# Reading a minibinder's interface with a DinB-like protein

The starting design is a 72-residue helical minibinder, modelled against a DinB-like domain-containing protein from Actinomycetes.

Target sequence: MADMIVPDPVTRDILAAFENVRYQLFGRLEGLTDAEYHWEPVGDCIGIRPGDDGLFRVATLFPESSPEAPDPVTTIAWRIWHIGNLCLRGYVIYLFDDVPDYGDRDVWPGTAKEGIQALAEDWEHFISRIAALGDKRLLAPIGMGPGGWADETYLKLALHALKEVTHHGGEIGLLRDLYLREGV

Starting design: SRIYRAMQLAQHPPKLPKKPSPEGEKIYEAAVKAYKSGDYKKAEELAEELAEKSKTSKELYEKLEMLVIMLN

The predicted pose of the binder on its target:
Amino acid sequence: MADMIVPDPVTRDILAAFENVRYQLFGRLEGLTDAEYHWEPVGDCIGIRPGDDGLFRVATLFPESSPEAPDPVTTIAWRIWHIGNLCLRGYVIYLFDDVPDYGDRDVWPGTAKEGIQALAEDWEHFISRIAALGDKRLLAPIGMGPGGWADETYLKLALHALKEVTHHGGEIGLLRDLYLREGV
Amino acid sequence: SRIYRAMQLAQHPPKLPKKPSPEGEKIYEAAVKAYKSGDYKKAEELAEELAEKSKTSKELYEKLEMLVIMLN
């Protein structure tokens, strides 16, 4: 559209979509307590738990069962970690230059307040990098990362990330609704 | 689902590489091909298989982690 007066319309629309999801997700997280953060709705739940050194880490006790077994249920803490540390931070680590020093990647906050803050930081790190690309770079190949991903565009990455934050954000909201309705 | 098992294995990075794994590289290439073709079930199966090979190779561990990130 040669007569557009707003630069980078694709980037603008992607950032607007992320901002809408951010508003919804962080709104659903307002006032989250540590009890909600660590709530295990069923047995064999996956969460964020203290290790021998007192630092909280992703639990490693997955079922060794067959591929026909149902997927594990997780805590809200685990889903926040999944979006922040695994997904958004992972994209930054592997697919961008000038990666922040994240320290021990295995560590994640054991409190709701700090976990939400860590998610917000990972979100900002990813979004600021997408915003800095502009449409021309967004539509171009990434050009870095493990083999097979460098020929994908940053646009495809942004769309993938939007799906991830929306999908898992919805899971978080549902888990909190269940907690509040169960009266635990 | 095999993706949760692959995630568990990816949380234990190898401390030292032992040997290159040509078989692991082929598994990774097949997994990426499956993902790009939309065969996500096949990609998840191959990611779980790759996870075992990644225990002895830092390069394959990074590839496994990236694959896990994209399959979620």

The binder's first helix lies against the target's Phe62, Trp78 and His82. Its second meets the target loop carrying Gly147, Gly148 and Trp149, while its fourth covers a largely hydrophobic surface including Leu86, Tyr91 and Tyr94.

All structures and binding changes here are computed, not measured. Mutations are made in the binder, and each variant is compared with the working design, the best so far.

## 1. Q8S

Is Q8S predicted to leave binding intact? No, it impairs it. The binder's Gln8 hydrogen-bonds to the target's Thr60 backbone and rests against Thr60 and Phe62. Serine bonds to the neighbouring Leu61 backbone instead and loses Phe62, suggesting it is too short to cover that ring.

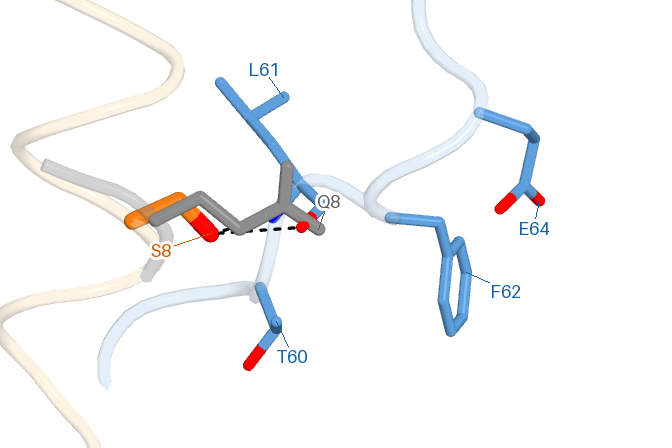
Q8S beside target Thr60, Leu61 and Phe62, with the old side chain gray, the new one orange and target residues blue. Throughout, dashed lines are the polar contacts of just the one model drawn; the description keeps to bonds found in a majority of the models.

## 2. S37A+E65I+I69M+N72F

Is S37A+E65I+I69M+N72F likely to strengthen binding? No, it probably weakens it. Replacing the binder's Glu65 removes a salt bridge to the target's Arg105 and a hydrogen bond to Tyr94. Binder Met69 gives up target Leu86 and Tyr94, while binder Phe72 adds Trp78 and His168. No single mutation can be blamed.

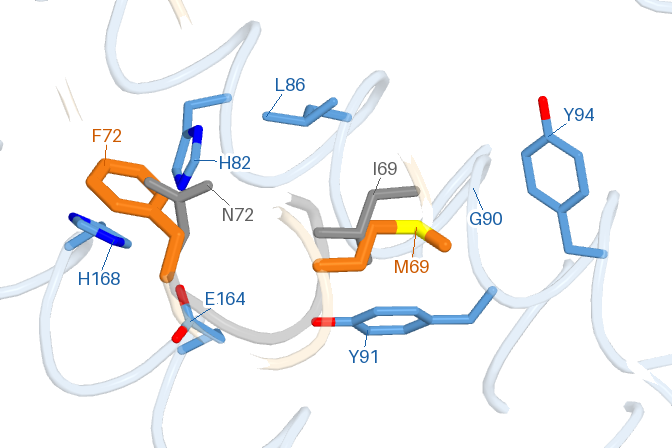
I69M and N72F near target His82, Tyr91 and His168.

## 3. S1L+Q11T+K63V

Should we expect S1L+Q11T+K63V to leave binding intact, or change it? Change it, much for the worse: no reliable complex is predicted. Originally, binder Ser1 bonds through its backbone to target Asp71, binder Gln11 touches Val58, and binder Lys63 grazes Pro146 and Gly147. These modest contacts do not explain the loss.

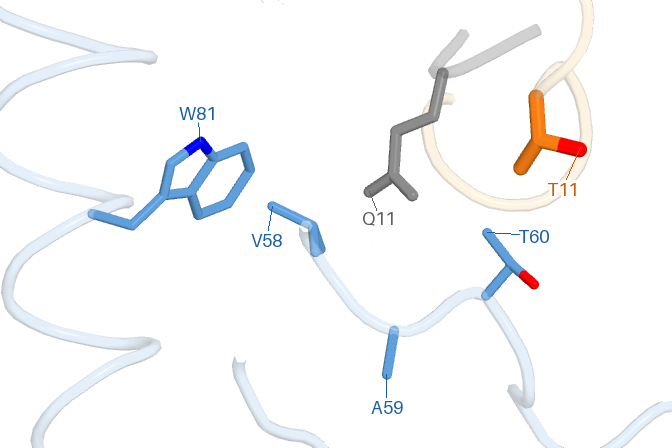
Q11T overlaid on the working design, near target Val58 and Trp81.

## 4. R5H+M7F+M66L+I69F

Does R5H+M7F+M66L+I69F strengthen predicted binding? No, it gets far weaker, with no dependable placement. The binder's Arg5 had paired with target Glu64, and its Met7, Met66 and Ile69 had fitted against the target's aromatic residues. Rigid rings or a branched leucine may fit those spaces poorly.

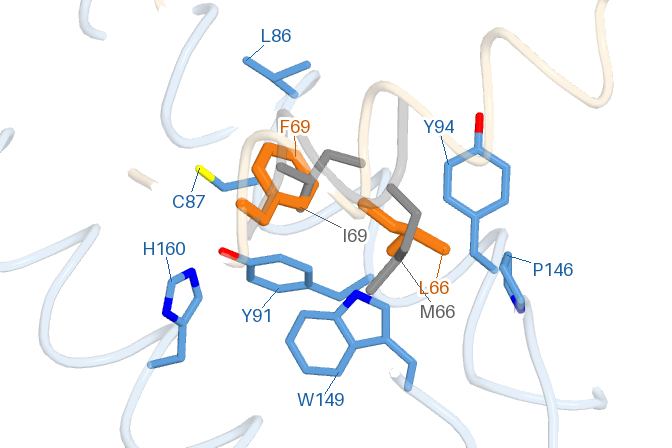
I69F and M66L near target Tyr91, Tyr94 and Trp149.

## 5. Q8L+E65A+M66K

Might Q8L+E65A+M66K be expected to bind more poorly? Yes, far more poorly, and its position is uncertain. Binder positions 8 and 65 lose their polar groups. Lysine also puts a charge where binder Met66 nestled among the target's Tyr94, Leu95, Pro146 and Trp149, plausibly a costly exchange.

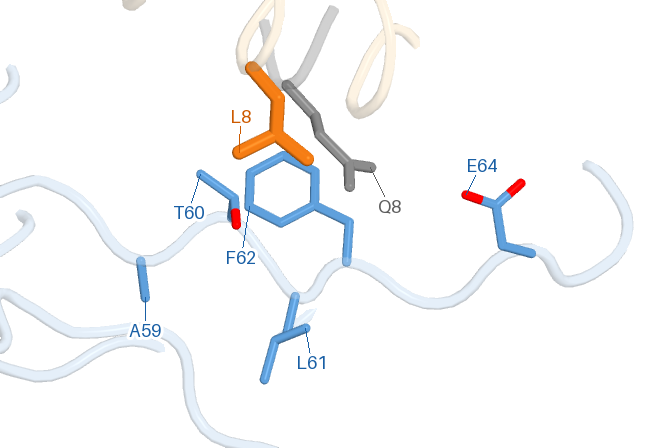
Q8L overlaid on the working design, near target Thr60 and Phe62.

## 6. M70V

Does M70V leave modelled binding intact? No, it severely impairs it, leaving no trustworthy complex. The binder's Met70 lies against the target's Trp149 and His160. Short, branched valine probably cannot reach both as flexible methionine does.

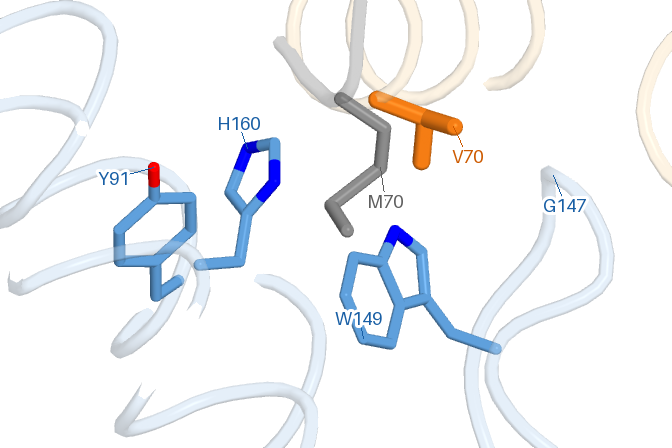
M70V near target Trp149 and His160.

## 7. R5A+Y28I+M70F

Is R5A+Y28I+M70F likely to strengthen binding? No, it probably weakens it greatly; the binder finds no convincing position. Its Arg5 salt bridge is removed, as is the Tyr28 side chain that hydrogen-bonds to target Gly147 and Trp149. Phenylalanine may also be the wrong shape for binder position 70, though the effects are inseparable.

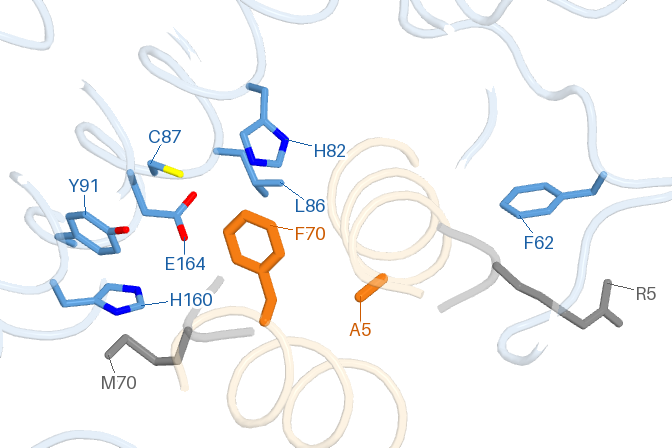
M70F and R5A, with target Phe62, Tyr91 and His160.

## 8. R2T+Y4F+K63I

Should we expect R2T+Y4F+K63I to preserve binding, or change it? Change it, sharply for the worse, with no credible complex. The binder's Tyr4 sits among target Phe62, Pro72 and Trp78 and hydrogen-bonds to Arg79. Losing its hydroxyl may matter, but so may replacing binder Arg2, which touches target Pro67, or binder Lys63.

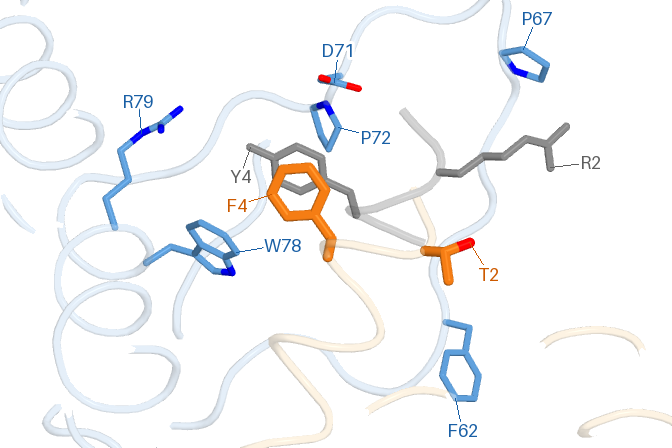
Y4F and R2T near target Pro67, Trp78 and Arg79.

## 9. L67E

Does L67E strengthen computed binding? No, it becomes far weaker, and the placement is unreliable. The binder's Leu67 only brushes target Trp149, so direct contact explains little. Charged glutamate may disturb the hydrophobic packing that holds the binder's fourth helix in place.

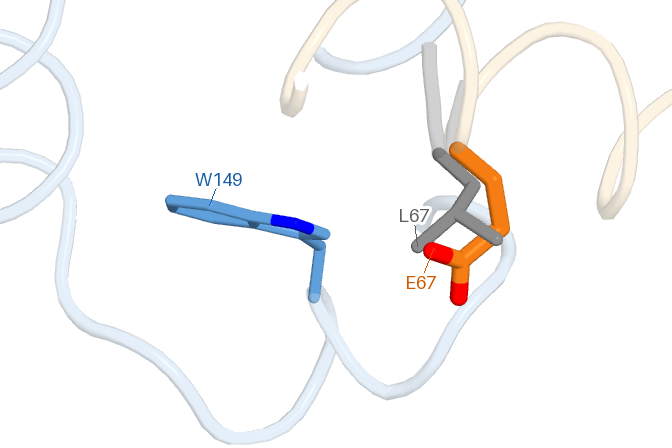
L67E beside target Trp149.

## 10. R5H+Q8Y+Y28K

Might R5H+Q8Y+Y28K be expected to bind more poorly? Yes, much more poorly, without a well-defined complex. All three original side chains make polar links: to the target's Glu64, Thr60 and Gly147/Trp149, respectively. Their replacements may be unable to reproduce that geometry.

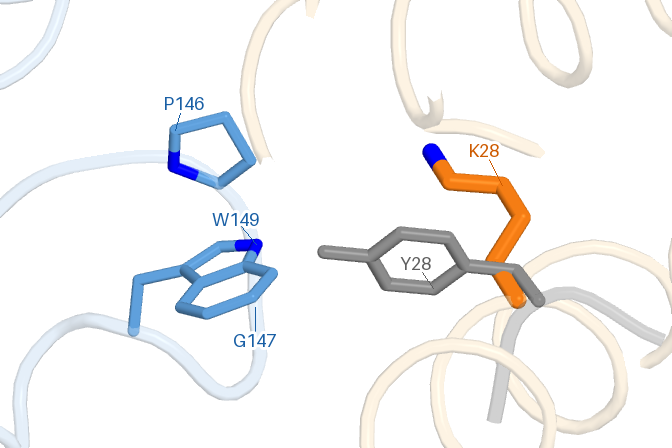
Y28K overlaid on the working design, near target Gly147 and Trp149.

## 11. S37A+E62D+N72S

Is S37A+E62D+N72S predicted to leave binding intact? Yes, and it improves it, becoming the working design. Binder Asp62 keeps glutamate's contact with target Tyr94 and adds a hydrogen bond to it. At binder position 72, a backbone bond to target His168 replaces one to Lys163 and a contact with His82. Binder Ala37 makes no lasting contact.

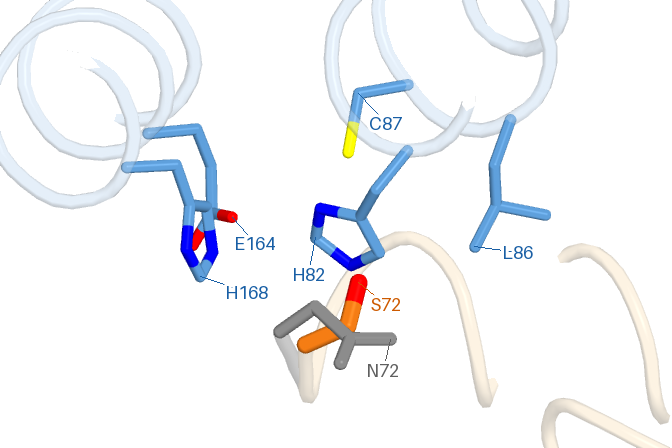
N72S near target His82 and His168.

## 12. S72N

Is S72N likely to strengthen binding? No, it probably weakens it, so serine stays. Asparagine returns to the target's His82 but loses the backbone bond to His168. This reversal suggests that a small side chain lets the binder's end settle better.

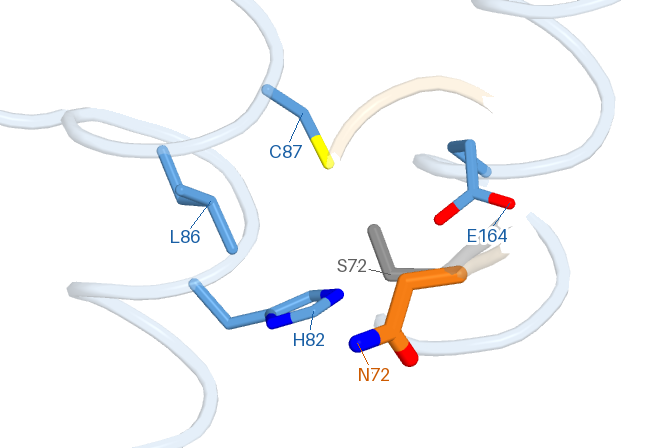
S72N near target His82 and Glu164.

## 13. M7I+E65M+V68I+I69M

Should we expect M7I+E65M+V68I+I69M to leave binding intact, or change it? Change it, for the better, and all four mutations carry forward.

Binder Ile7 trades target His82 for Trp81, and binder Ile68 makes fuller contact with target Leu86. Binder Met69 leaves Leu86 but keeps Gly90, Tyr91 and Tyr94, adding a backbone bond to target His160. Binder Met65 stays against Tyr94 without glutamate's polar links. Better hydrophobic fit may outweigh the lost salt bridge, though I69M also appeared in the weaker variant 2.

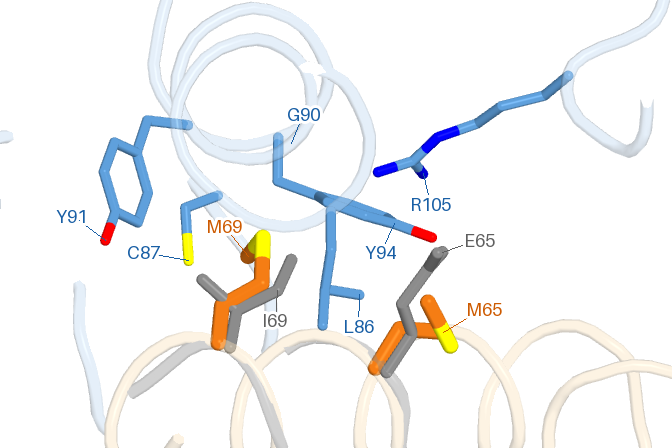
I69M and E65M near target Tyr91, Tyr94 and Arg105.

## 14. K53H

Does K53H strengthen predicted binding? Yes, and it joins the working design. Neither side chain at this position in the binder's third helix steadily touches the target. Elsewhere, binder His12 gains a hydrogen bond to target Asp106, while binder Gln11 leaves target Trp81. Any effect is presumably indirect.

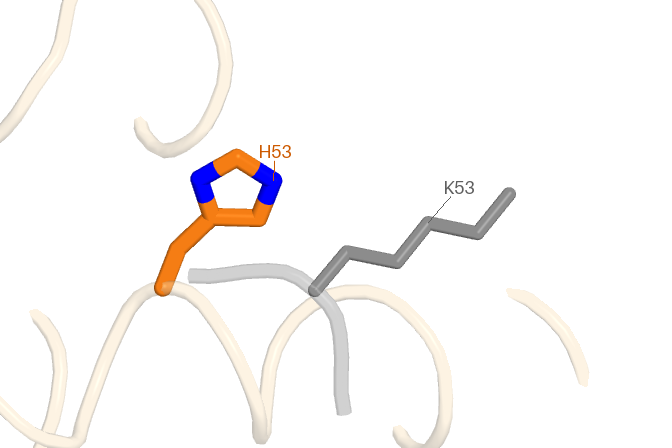
K53H, with the previous binder overlaid on the new pose and no target residue close enough to draw.

## 15. A37S

Might A37S be expected to bind more poorly? No, binding should be similar, and alanine stays. Neither residue steadily contacts the target, suggesting that S37A contributed little to variant 11.

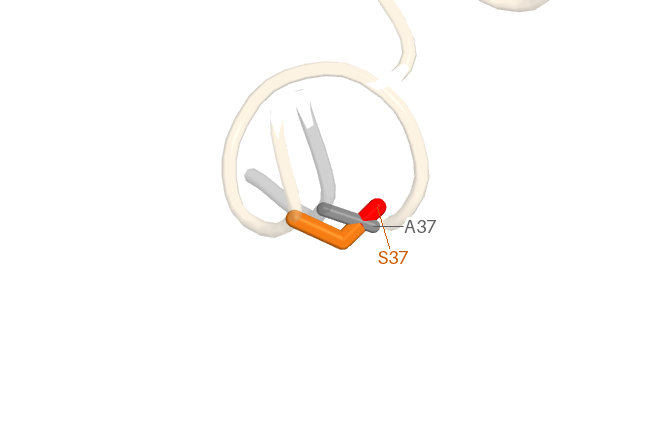
A37S, with no target residue close enough to draw.

## 16. Q8I+Y61M+M69Y

Does Q8I+Y61M+M69Y leave modelled binding intact? No, it greatly impairs it. Binder Tyr69 adds target Leu86 and a hydrogen bond to Arg105, while binder Ile8 adds target Ile46 and Pro63. Binder position 61 loses its faint touch on target Tyr94, and binder His12 loses its bond to Asp106. The contacts do not explain so large a drop.

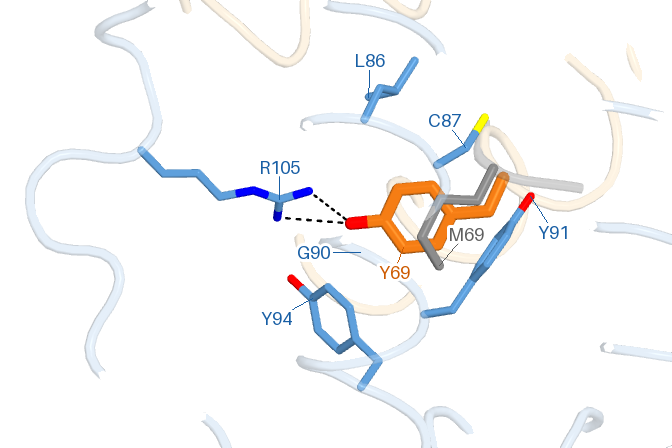
M69Y near target Leu86, Tyr94 and Arg105.

## 17. K18D+S21N+A37S

Is K18D+S21N+A37S likely to strengthen binding? No, it is probably neutral, and the working design stands. None of these binder positions holds a steady target contact, which may explain why even a charge reversal is tolerated.

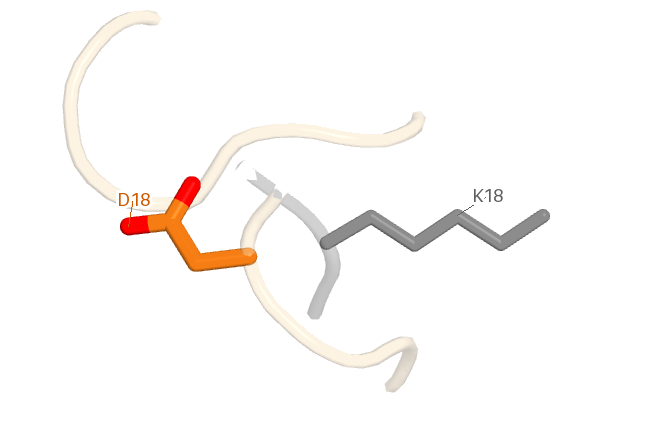
K18D, with no target residue close enough to draw.

## 18. L16K

Should we expect L16K to leave binding intact, or change it? Leave it intact, so leucine is kept. This binder loop position has no persistent target contact with either side chain.

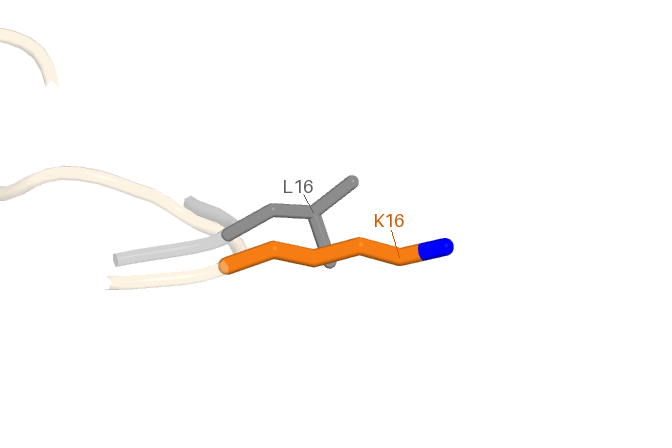
L16K, with no target residue close enough to draw.

## What this target wants

The best design is variant 14, carrying M7I+S37A+K53H+E62D+E65M+V68I+I69M+N72S. It is predicted to bind far better than the start, with a confidently modelled interface.

Final design: SRIYRAIQLAQHPPKLPKKPSPEGEKIYEAAVKAYKAGDYKKAEELAEELAEHSKTSKELYDKLMMLIMMLS

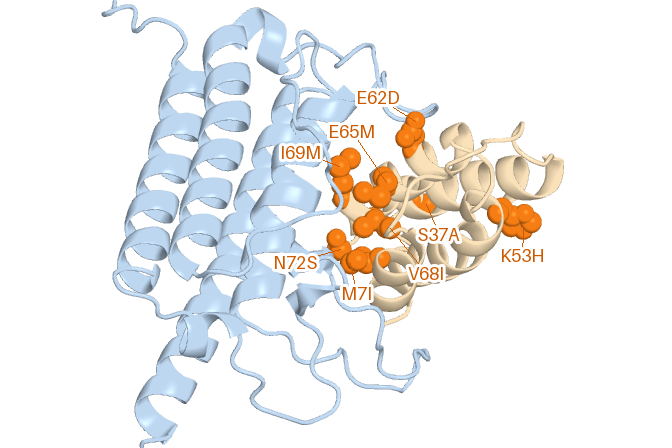
The final complex, with the target pale blue, the binder pale orange and side chains differing from the start as orange spheres.

The predictions favor a hydrophobic fourth helix on the binder: flexible methionines at 65, 66, 69 and 70 against the target's Tyr91, Tyr94, Trp149 and His160, supported by binder Leu67 and Ile68. Binder Ile7 covers the target's Trp78 and Trp81. Several of these choices were tested only in groups.

Around that core, they favor polar partners: binder Tyr4 for target Arg79, binder Tyr28 for Gly147 and Trp149, binder Lys36 for Asp151 and Glu152, and binder Asp62 for Tyr94. They also prefer the binder's small Ser72, its Gln8 beside target Phe62 and, for unclear reasons, its His53.

The clearest things to avoid in the binder are valine at 70, glutamate at 67 and serine at 8. Aromatic rings at 69 or 70 and lysine at 66 appear only in variants predicted to bind far worse, although always alongside other mutations.